Substitutions in a minibinder against UPF0125 protein ENS49_17755

The target was UPF0125 protein ENS49_17755 from a Betaproteobacteria bacterium.

Target sequence: MKRAPDPHLRATVVYCAHERQWIVDVDLPAGSTLRDAVVASGLPAQAPELDVAALDLGVFNRLRQPEEPVRDGDRIEIYRPLAIDPKEARRIRAEIRRRRKA

Starting binder sequence: SELSDKKLLKLIKELKKTSKKIIKKGIEEGAFGDYDAFKKIAEKESKKRIKKAYKKVFPEDKEDVDDIVDVLIKIVVKELLQQMKAFYMAALNQ

Predicted structure:
Amino acid sequence: MKRAPDPHLRATVVYCAHERQWIVDVDLPAGSTLRDAVVASGLPAQAPELDVAALDLGVFNRLRQPEEPVRDGDRIEIYRPLAIDPKEARRIRAEIRRRRKA
Amino acid sequence: SELSDKKLLKLIKELKKTSKKIIKKGIEEGAFGDYDAFKKIAEKESKKRIKKAYKKVFPEDKEDVDDIVDVLIKIVVKELLQQMKAFYMAALNQ
């Protein structure tokens, strides 16, 4: 008599970067963590700015810790780190330099 | 010039810390998803936190810092609102 397959959970991982968004469905064993879901999504390989060890996550606009278990149907939101593009960085530098001259 | 580059990087690191704190505060107050409410939180918290961060990195700048702080606030608030809007739009697409 064969055991029934282990139960699985379905979740969606959402990451909205500056120029692209990812919405990735994942299947996970019961007991998987939110971090496991992010890894399973493959997003860290595609978005190198993400640090898997230091993720900021939410589910349905509520903060959750990466170590918390996934629930079936979770929509896991990865909050992006602040990025300052080169044009903005040049503006900040120019403003600082102008102030030091004055 | 190399001293300015090191301090600019330190400032950017402080801005990253600030943006994380503001997102967390907006979510905790139930405002992340309410454009007007979150914008107000982001502007208020940015003004308070970024001025302190700037003065920490550039204590020698004794002039009125509001002009540079306003530039930094605009950058941080724009990024925070864009992120919130993107999550809202992603939710509408299911």
């Amino acid at each position: 008599m064969k055991r029934a397959p282990d139960p699985h959970l379905r979740a969606t991982v959402v990451y909205c970067a500056h120029e692209r968004q990812w919405i990735v469905d994942v299947d996970l064993p019961a007991g998987s963590t939110l971090r496991d879901a992010v890894v399973a999504s493959g997003l860290p390989a595609q978005a190198p700015e993400l640090d898997v060890a230091a993720l900021d996550l939410g589910v349905f606009n509520r903060l959750r810790q990466p170590e918390e278990p996934v629930r079936d149907g979770d929509r896991i939101e990865i909050y992006r780190p602040l990025a300052i593009d080169p044009k903005e960085a040049r503006r900040i530098r120019a403003e600082i330099r102008r102030r030091r001259k004055a | 010039s190399e001293l300015s580059d090191k301090k600019l990087l330190k400032l950017i690191k402080e801005l990253k810390k600030t943006s994380k704190k503001i997102i967390k505060k907006g979510i905790e107050e139930g405002a992340f998803g309410d454009y007007d409410a979150f914008k107000k939180i982001a502007e208020k918290e940015s003004k308070k936190r970024i001025k302190k961060a700037y003065k920490k990195v550039f204590p020698e700048d004794k002039e009125d810092v509001d002009d540079i702080v306003d530039v930094l606030i605009k950058i941080v608030v724009k990024e925070l609102l864009q992120q919130m809007k993107a999550f809202y739009m992603a939710a509408l697409n299911q």

Every structure here was computed rather than measured, so each effect on binding should be read as a prediction.

The first mutant put D5Q and Q83D into the starting binder, which served as the parent. Binder D5 had formed a salt bridge with target R93, while Q83, in helix 3, lay against target Y79 and R80 and hydrogen-bonded to the R80 backbone. The pair was predicted to weaken binding and was dropped. Q5 only grazed R93, and D83 gained a salt bridge to R80 but lost the backbone bond and the Y79 contact. Losses at either site could have been responsible.

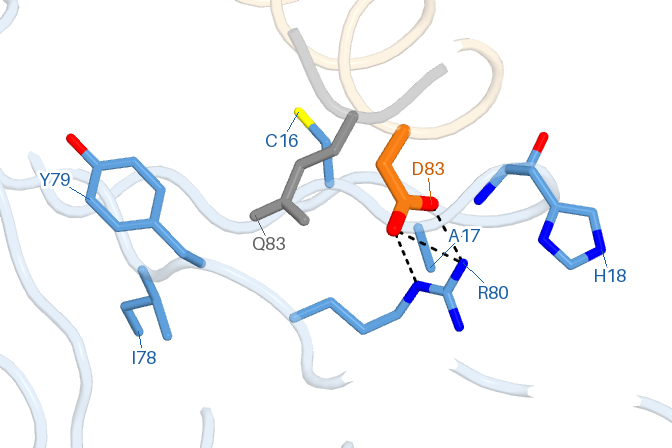
Q83D near target Y79 and R80, with the old side chain gray, the new one orange and target residues blue. Here and below, any dashes link polar atoms that lie close in one sampled model; the discussion ignores those that don't recur across predictions.

S19E and E63F came next. Binder S19, in helix 1, had brushed target L82, and loop residue E63 had hardly reached target R99. This mutant scored below the parent. E19 found no steady partner, F63 remained peripheral, and binder F32 lost contact with target Y79. A carboxylate may have been unwelcome beside the nonpolar L82, though its effect was not isolated.

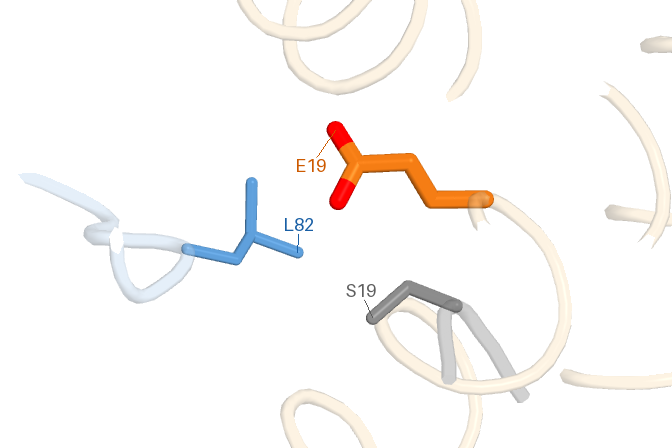
S19E shown with target L82.

The next mutant combined I27K with A90L. Binder I27, in helix 1, had rested on target R62, L63 and Y79, and A90, in helix 3, had skimmed target V14, C16, Q21 and I23. The result was a poorer predicted binder. L90 settled against C16 and I23, while K27 met target N61 and hydrogen-bonded to Y79 but left R62 and L63. Losing the hydrophobic contact with L63 may have outweighed the gains.

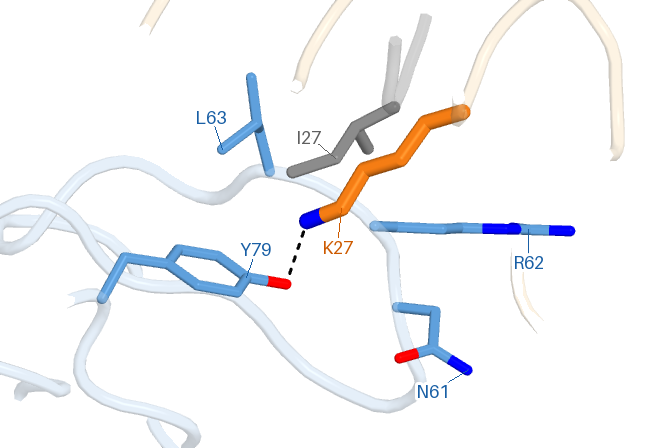
I27K among target N61, R62, L63 and Y79.

L15F enlarged a helix 1 residue that had been in faint contact with target L82 and I84. It came out behind in the prediction. The ring only grazed those residues and target I92, and amid several shifts elsewhere, binder V65 and D67 lost their contacts with target R99. The extra bulk may have disturbed the binder's helices without adding useful packing of its own.

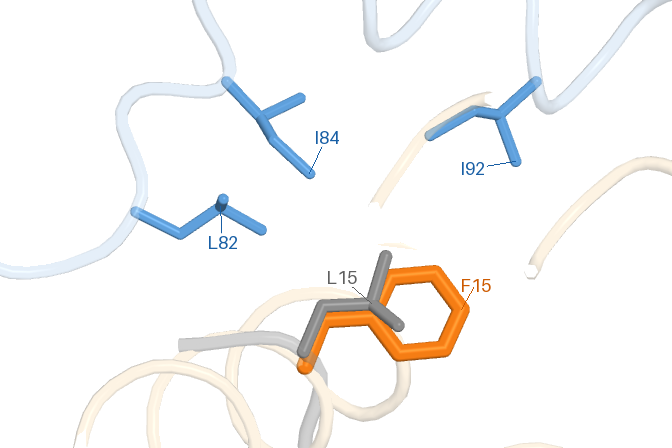
L15F near target L82, I84 and I92.

In helix 3, V76S replaced a valine that had scarcely met target L82. The substitution was expected to reduce affinity, so the starting design remained the parent. S76 was equally marginal, and binder K24 even gained a salt bridge to target D56, so the contacts did not explain the result. Valine may have supported the binder's own hydrophobic core.

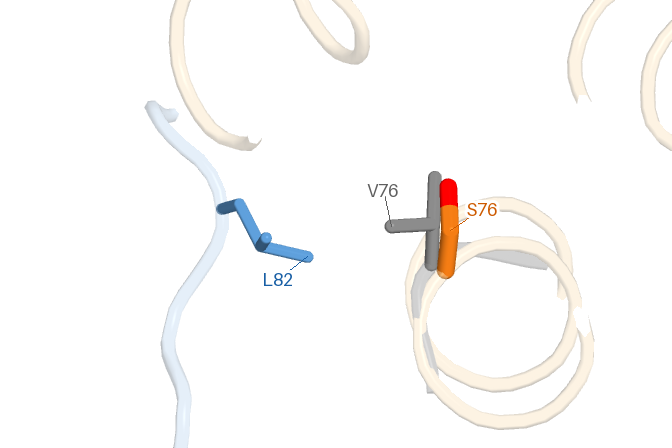
V76S shown with target L82.

K7E and K20R both altered helix 1. Binder K7 had lacked a steady target partner, while K20 had formed a salt bridge with target D56. Together they were predicted to strengthen binding, and this mutant became the parent. R20 kept the D56 bridge, and E7 paired with target R100, which binder E60 released. Binder E2 and L3 also engaged the target helix bearing R93, R97 and R100. Replacing a positive charge with a negative one near these arginines plausibly helped, although R20 may have contributed too.

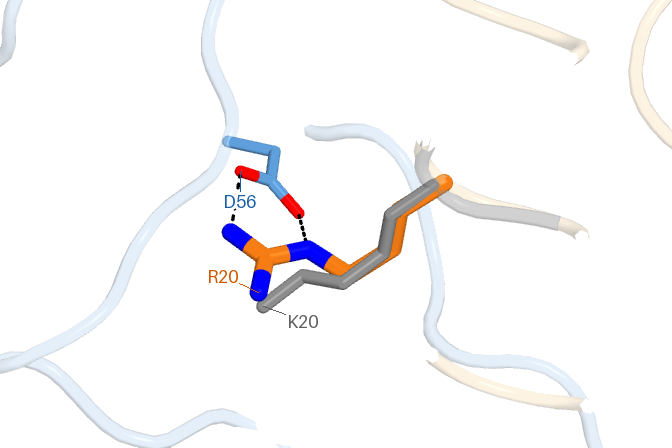
K20R beside target D56.

S19H and I27L followed, at binder positions where serine had brushed target L82 and isoleucine had leaned on target R62, L63 and Y79. The mutant came out ahead in the prediction, and both substitutions were carried forward. H19 lay against L82, and L27 exchanged R62 for target N61 while keeping L63 and Y79. Histidine probably offered L82 a better surface than serine or glutamate had, and leucine preserved the nonpolar contact that lysine had lost. Neither could be credited separately.

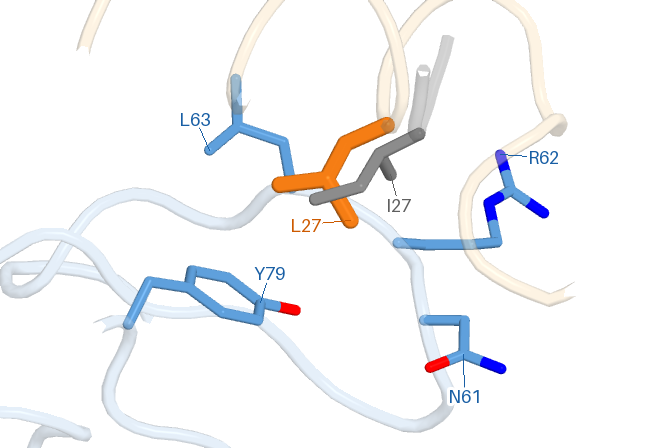
I27L among target N61, R62, L63 and Y79.

Another mutant carried S4W and D64Q. Binder S4 had lightly touched target R93, and loop residue D64 had made a backbone hydrogen bond to target R99. Predicted binding was essentially unchanged, and the parent was retained. Q64 kept the bond, as suits an interaction made through the main chain. W4 reached target A89, but binder E2 and L3 lost their links to the target's arginines, perhaps cancelling that gain.

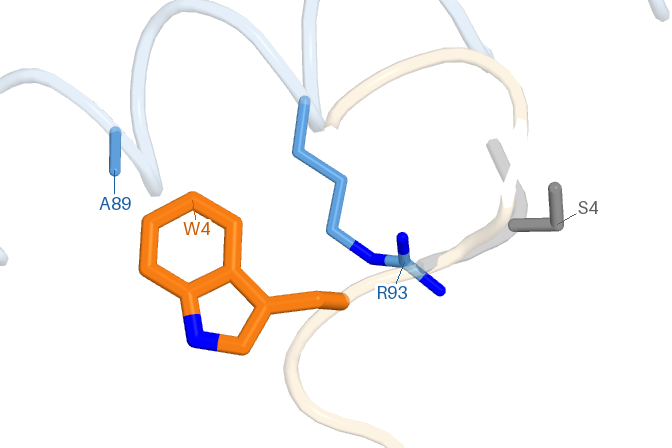
S4W near target A89 and R93, with the old binder laid onto the new pose.

F87H changed a helix 3 ring that had sat against V14, C16, E77 and Y79, on and beside the target's strands. This mutant was a better predicted binder and became the parent. H87 kept all those neighbours and added a hydrogen bond to the backbone of target I78. Elsewhere, binder E28 reached target L63 and binder Q94 bonded to target T12. Histidine likely suited this partly polar patch because it combines a flat ring with hydrogen-bonding nitrogens.

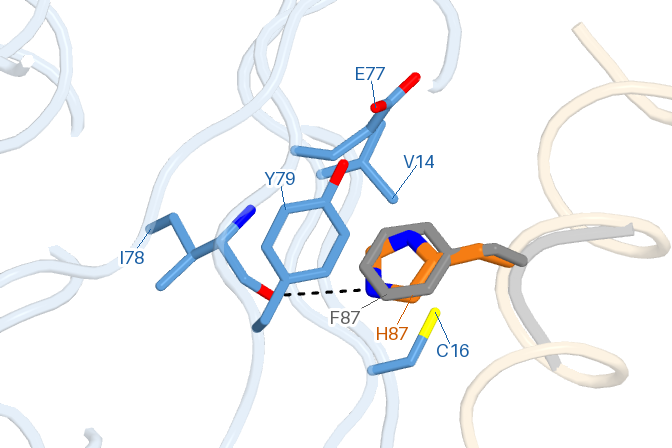
F87H with target V14, C16, E77, I78 and Y79.

K16F was then paired with Y54Q. Binder K16, in helix 1, had lain along target L82, and Y54, in helix 2, against target I96. The mutant scored far below the parent. F16 contacted target L82, A83 and I84, but Q54 had no stable partner and the binder shifted its pose. The salt bridges from binder E7 to target R100 and from binder K24 to target D56 disappeared. The new ring, the missing tyrosine or both may have pushed the interface out of alignment.

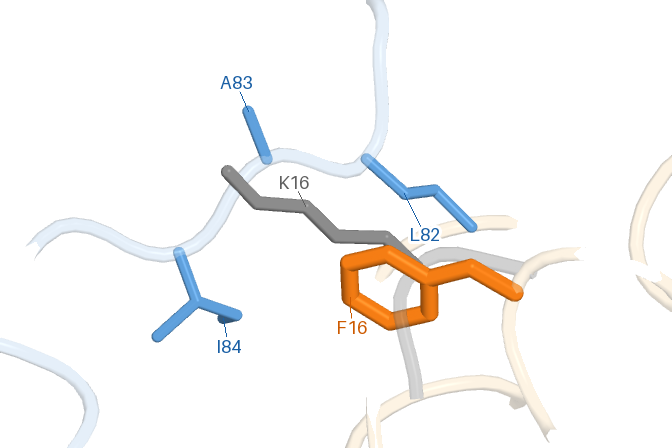
K16F beside target L82, A83 and I84.

Next came L15M with H87D. Binder L15 had only skimmed target L82, whereas H87 had covered target V14, C16, E77 and Y79 and bonded to the I78 backbone. These substitutions were predicted to weaken binding greatly and were discarded. M15 reached target I84, but D87 retained only a glancing contact with C16. Aspartate lacks a ring and would bring negative charge near target E77, making it the likelier cause, though a cost from M15 could not be excluded.

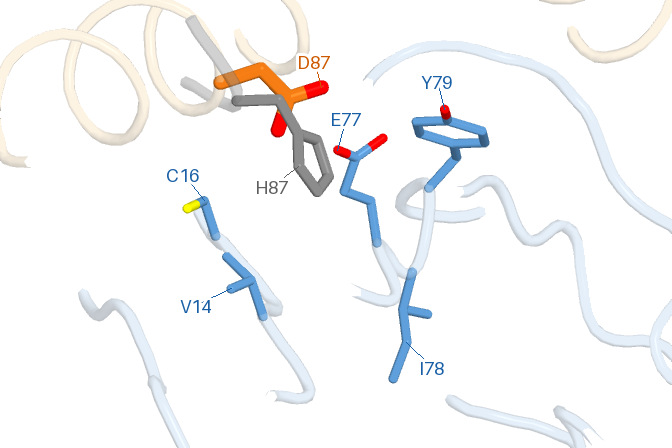
H87D with target V14, C16, E77, I78 and Y79.

Near the binder's N terminus, L3V shortened a side chain that had hardly met target R100. The prediction placed it about level with the parent, and it was not kept. V3 lay against target R93, I96 and R97 and made a backbone hydrogen bond to R93, while binder L8 lost contact with that arginine. The substitution seemed to redistribute contacts without a net benefit.

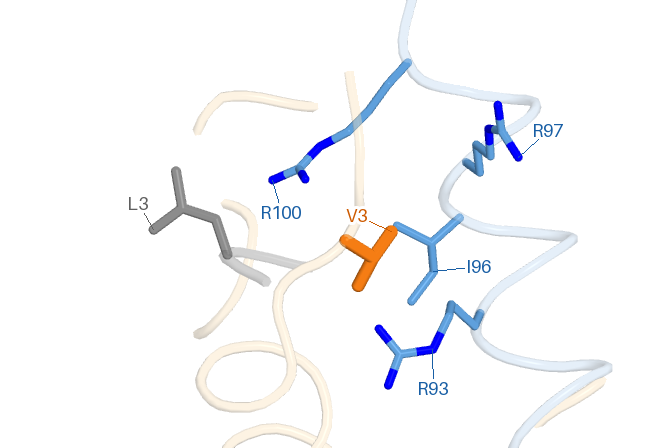
L3V near target R93, I96, R97 and R100, with the old binder superimposed on the new pose.

V71F placed a ring in helix 3 where valine had contacted target R91. Expected affinity stayed about the same, and so the parent stood. F71 spread across target R91, I92 and E95, but binder V65 lost target R99 and binder Q94 lost its packing against target T12. Broader local contact may have been offset by those losses.

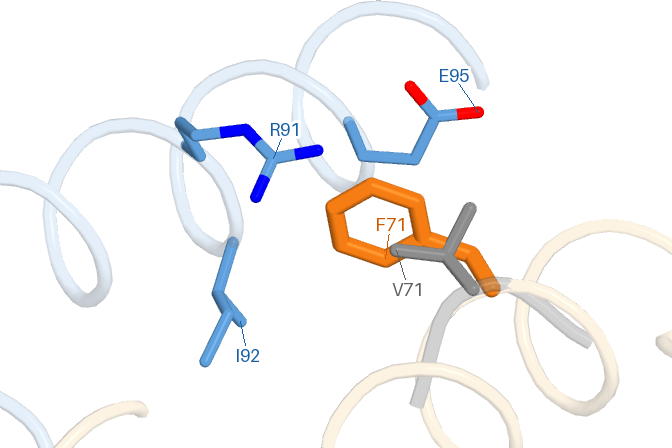
V71F beside target R91, I92 and E95.

L3V and V71F were then made together, replacing the binder leucine that had grazed target R100 and the valine next to target R91. The combination also scored about even with the parent and was set aside. V3 engaged target R93 and I96, and F71 extended to target R99. Binder D61 moved its salt bridge from R99 to R100, while binder E7 lost R100 and D64 lost R99. Again, new contacts apparently came at the expense of old ones.

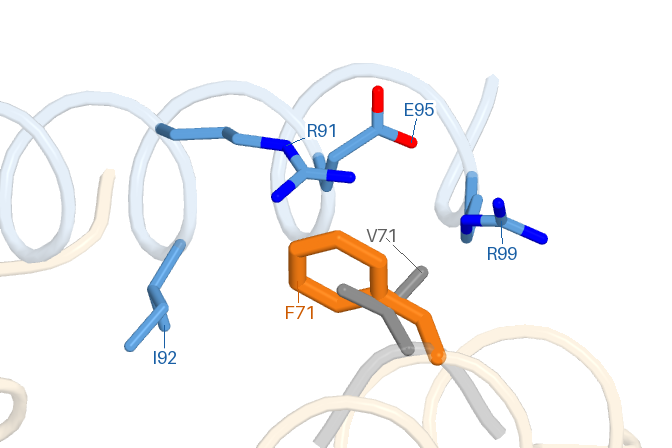
V71F in the double mutant, with target R91, I92, E95 and R99.

E79D shortened an acidic side chain in helix 3. Binder E79 had hydrogen-bonded to target H18, formed a salt bridge with target R80 and touched target L82, while lying near the like charge of target E88. The substitution made no appreciable difference to predicted binding and was not adopted. D79 kept R80 and L82 but lost the H18 bond and no longer sat close to E88, changes that may have balanced.

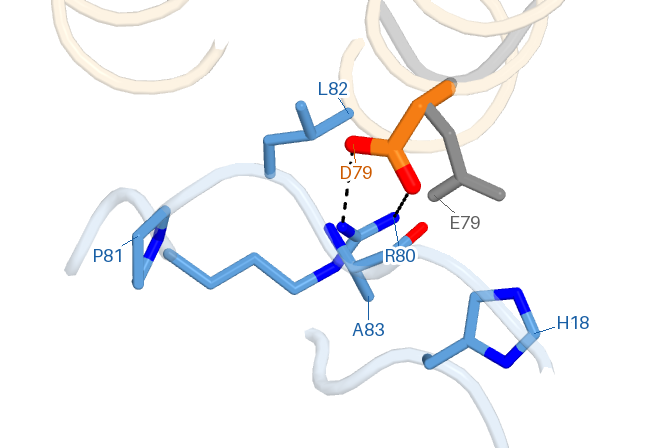
E79D with target H18, R80 and L82.

E79Q removed the charge from the same binder glutamate, which had contacted target H18, R80 and L82 and lain near E88. This mutant came out behind the parent in the prediction. Q79 kept L82 and bonded to the backbone of target A83, but lost both H18 and the R80 salt bridge, and helix 1 shed contacts too. Since aspartate had given up H18 without evident cost, the salt bridge was probably the more important interaction.

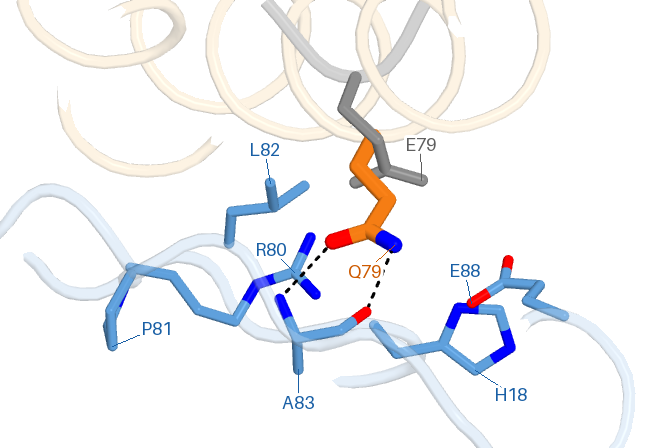
E79Q with target H18, R80, L82, A83 and E88.

The best design overall was the parent established by F87H, carrying K7E, S19H, K20R, I27L and F87H. It was a far better predicted binder than the starting design, and its interface was modelled with confidence.

Final binder sequence: SELSDKELLKLIKELKKTHRKIIKKGLEEGAFGDYDAFKKIAEKESKKRIKKAYKKVFPEDKEDVDDIVDVLIKIVVKELLQQMKAHYMAALNQ

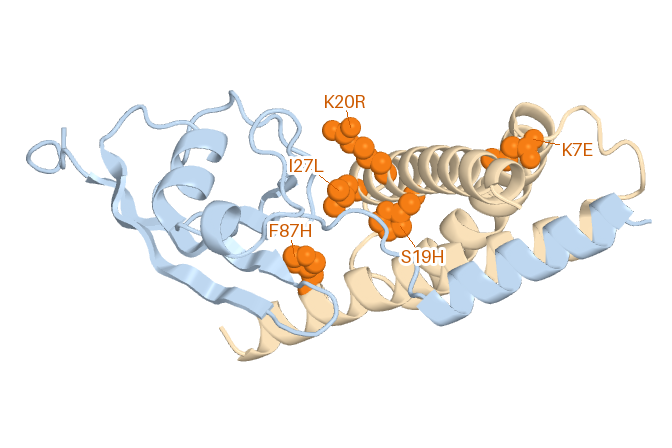
The whole final complex, with the target pale blue, the binder pale orange and side chains that differ from the start as orange spheres.

Along the target's arginine-rich helix, the predictions favored acidic binder residues around a nonpolar centre. Binder D5, E7 and D61 paired with target R93, R100 and R99, respectively, while binder L8, L72 and I75 covered target I92, and binder Y54 and F58 covered target I96. Extra contact from binder positions 3, 4 and 71 brought no predicted gain.

On the target's loops and strands, the clearest predicted preference was for histidine at binder position 87, a ring that could both pack and bond to the backbone. Binder position 79 favored an acid of either length opposite target R80. With support only from paired substitutions, the predictions also favored binder H19 against target L82, R20 at target D56, L27 against target L63 and Y79, and Q83 at the target R80 backbone.

The predictions argued against neutralizing binder position 79, putting phenylalanine at 15 or putting serine at 76. Less certainly, because each came with a second substitution, they disfavored acids at 19, 83 and especially 87, as well as lysine at 27. K16F with Y54Q was strongly disfavored as a pair. Overall, they favored side chains that added a well-matched contact while leaving most of the existing packing and charge pairing in place.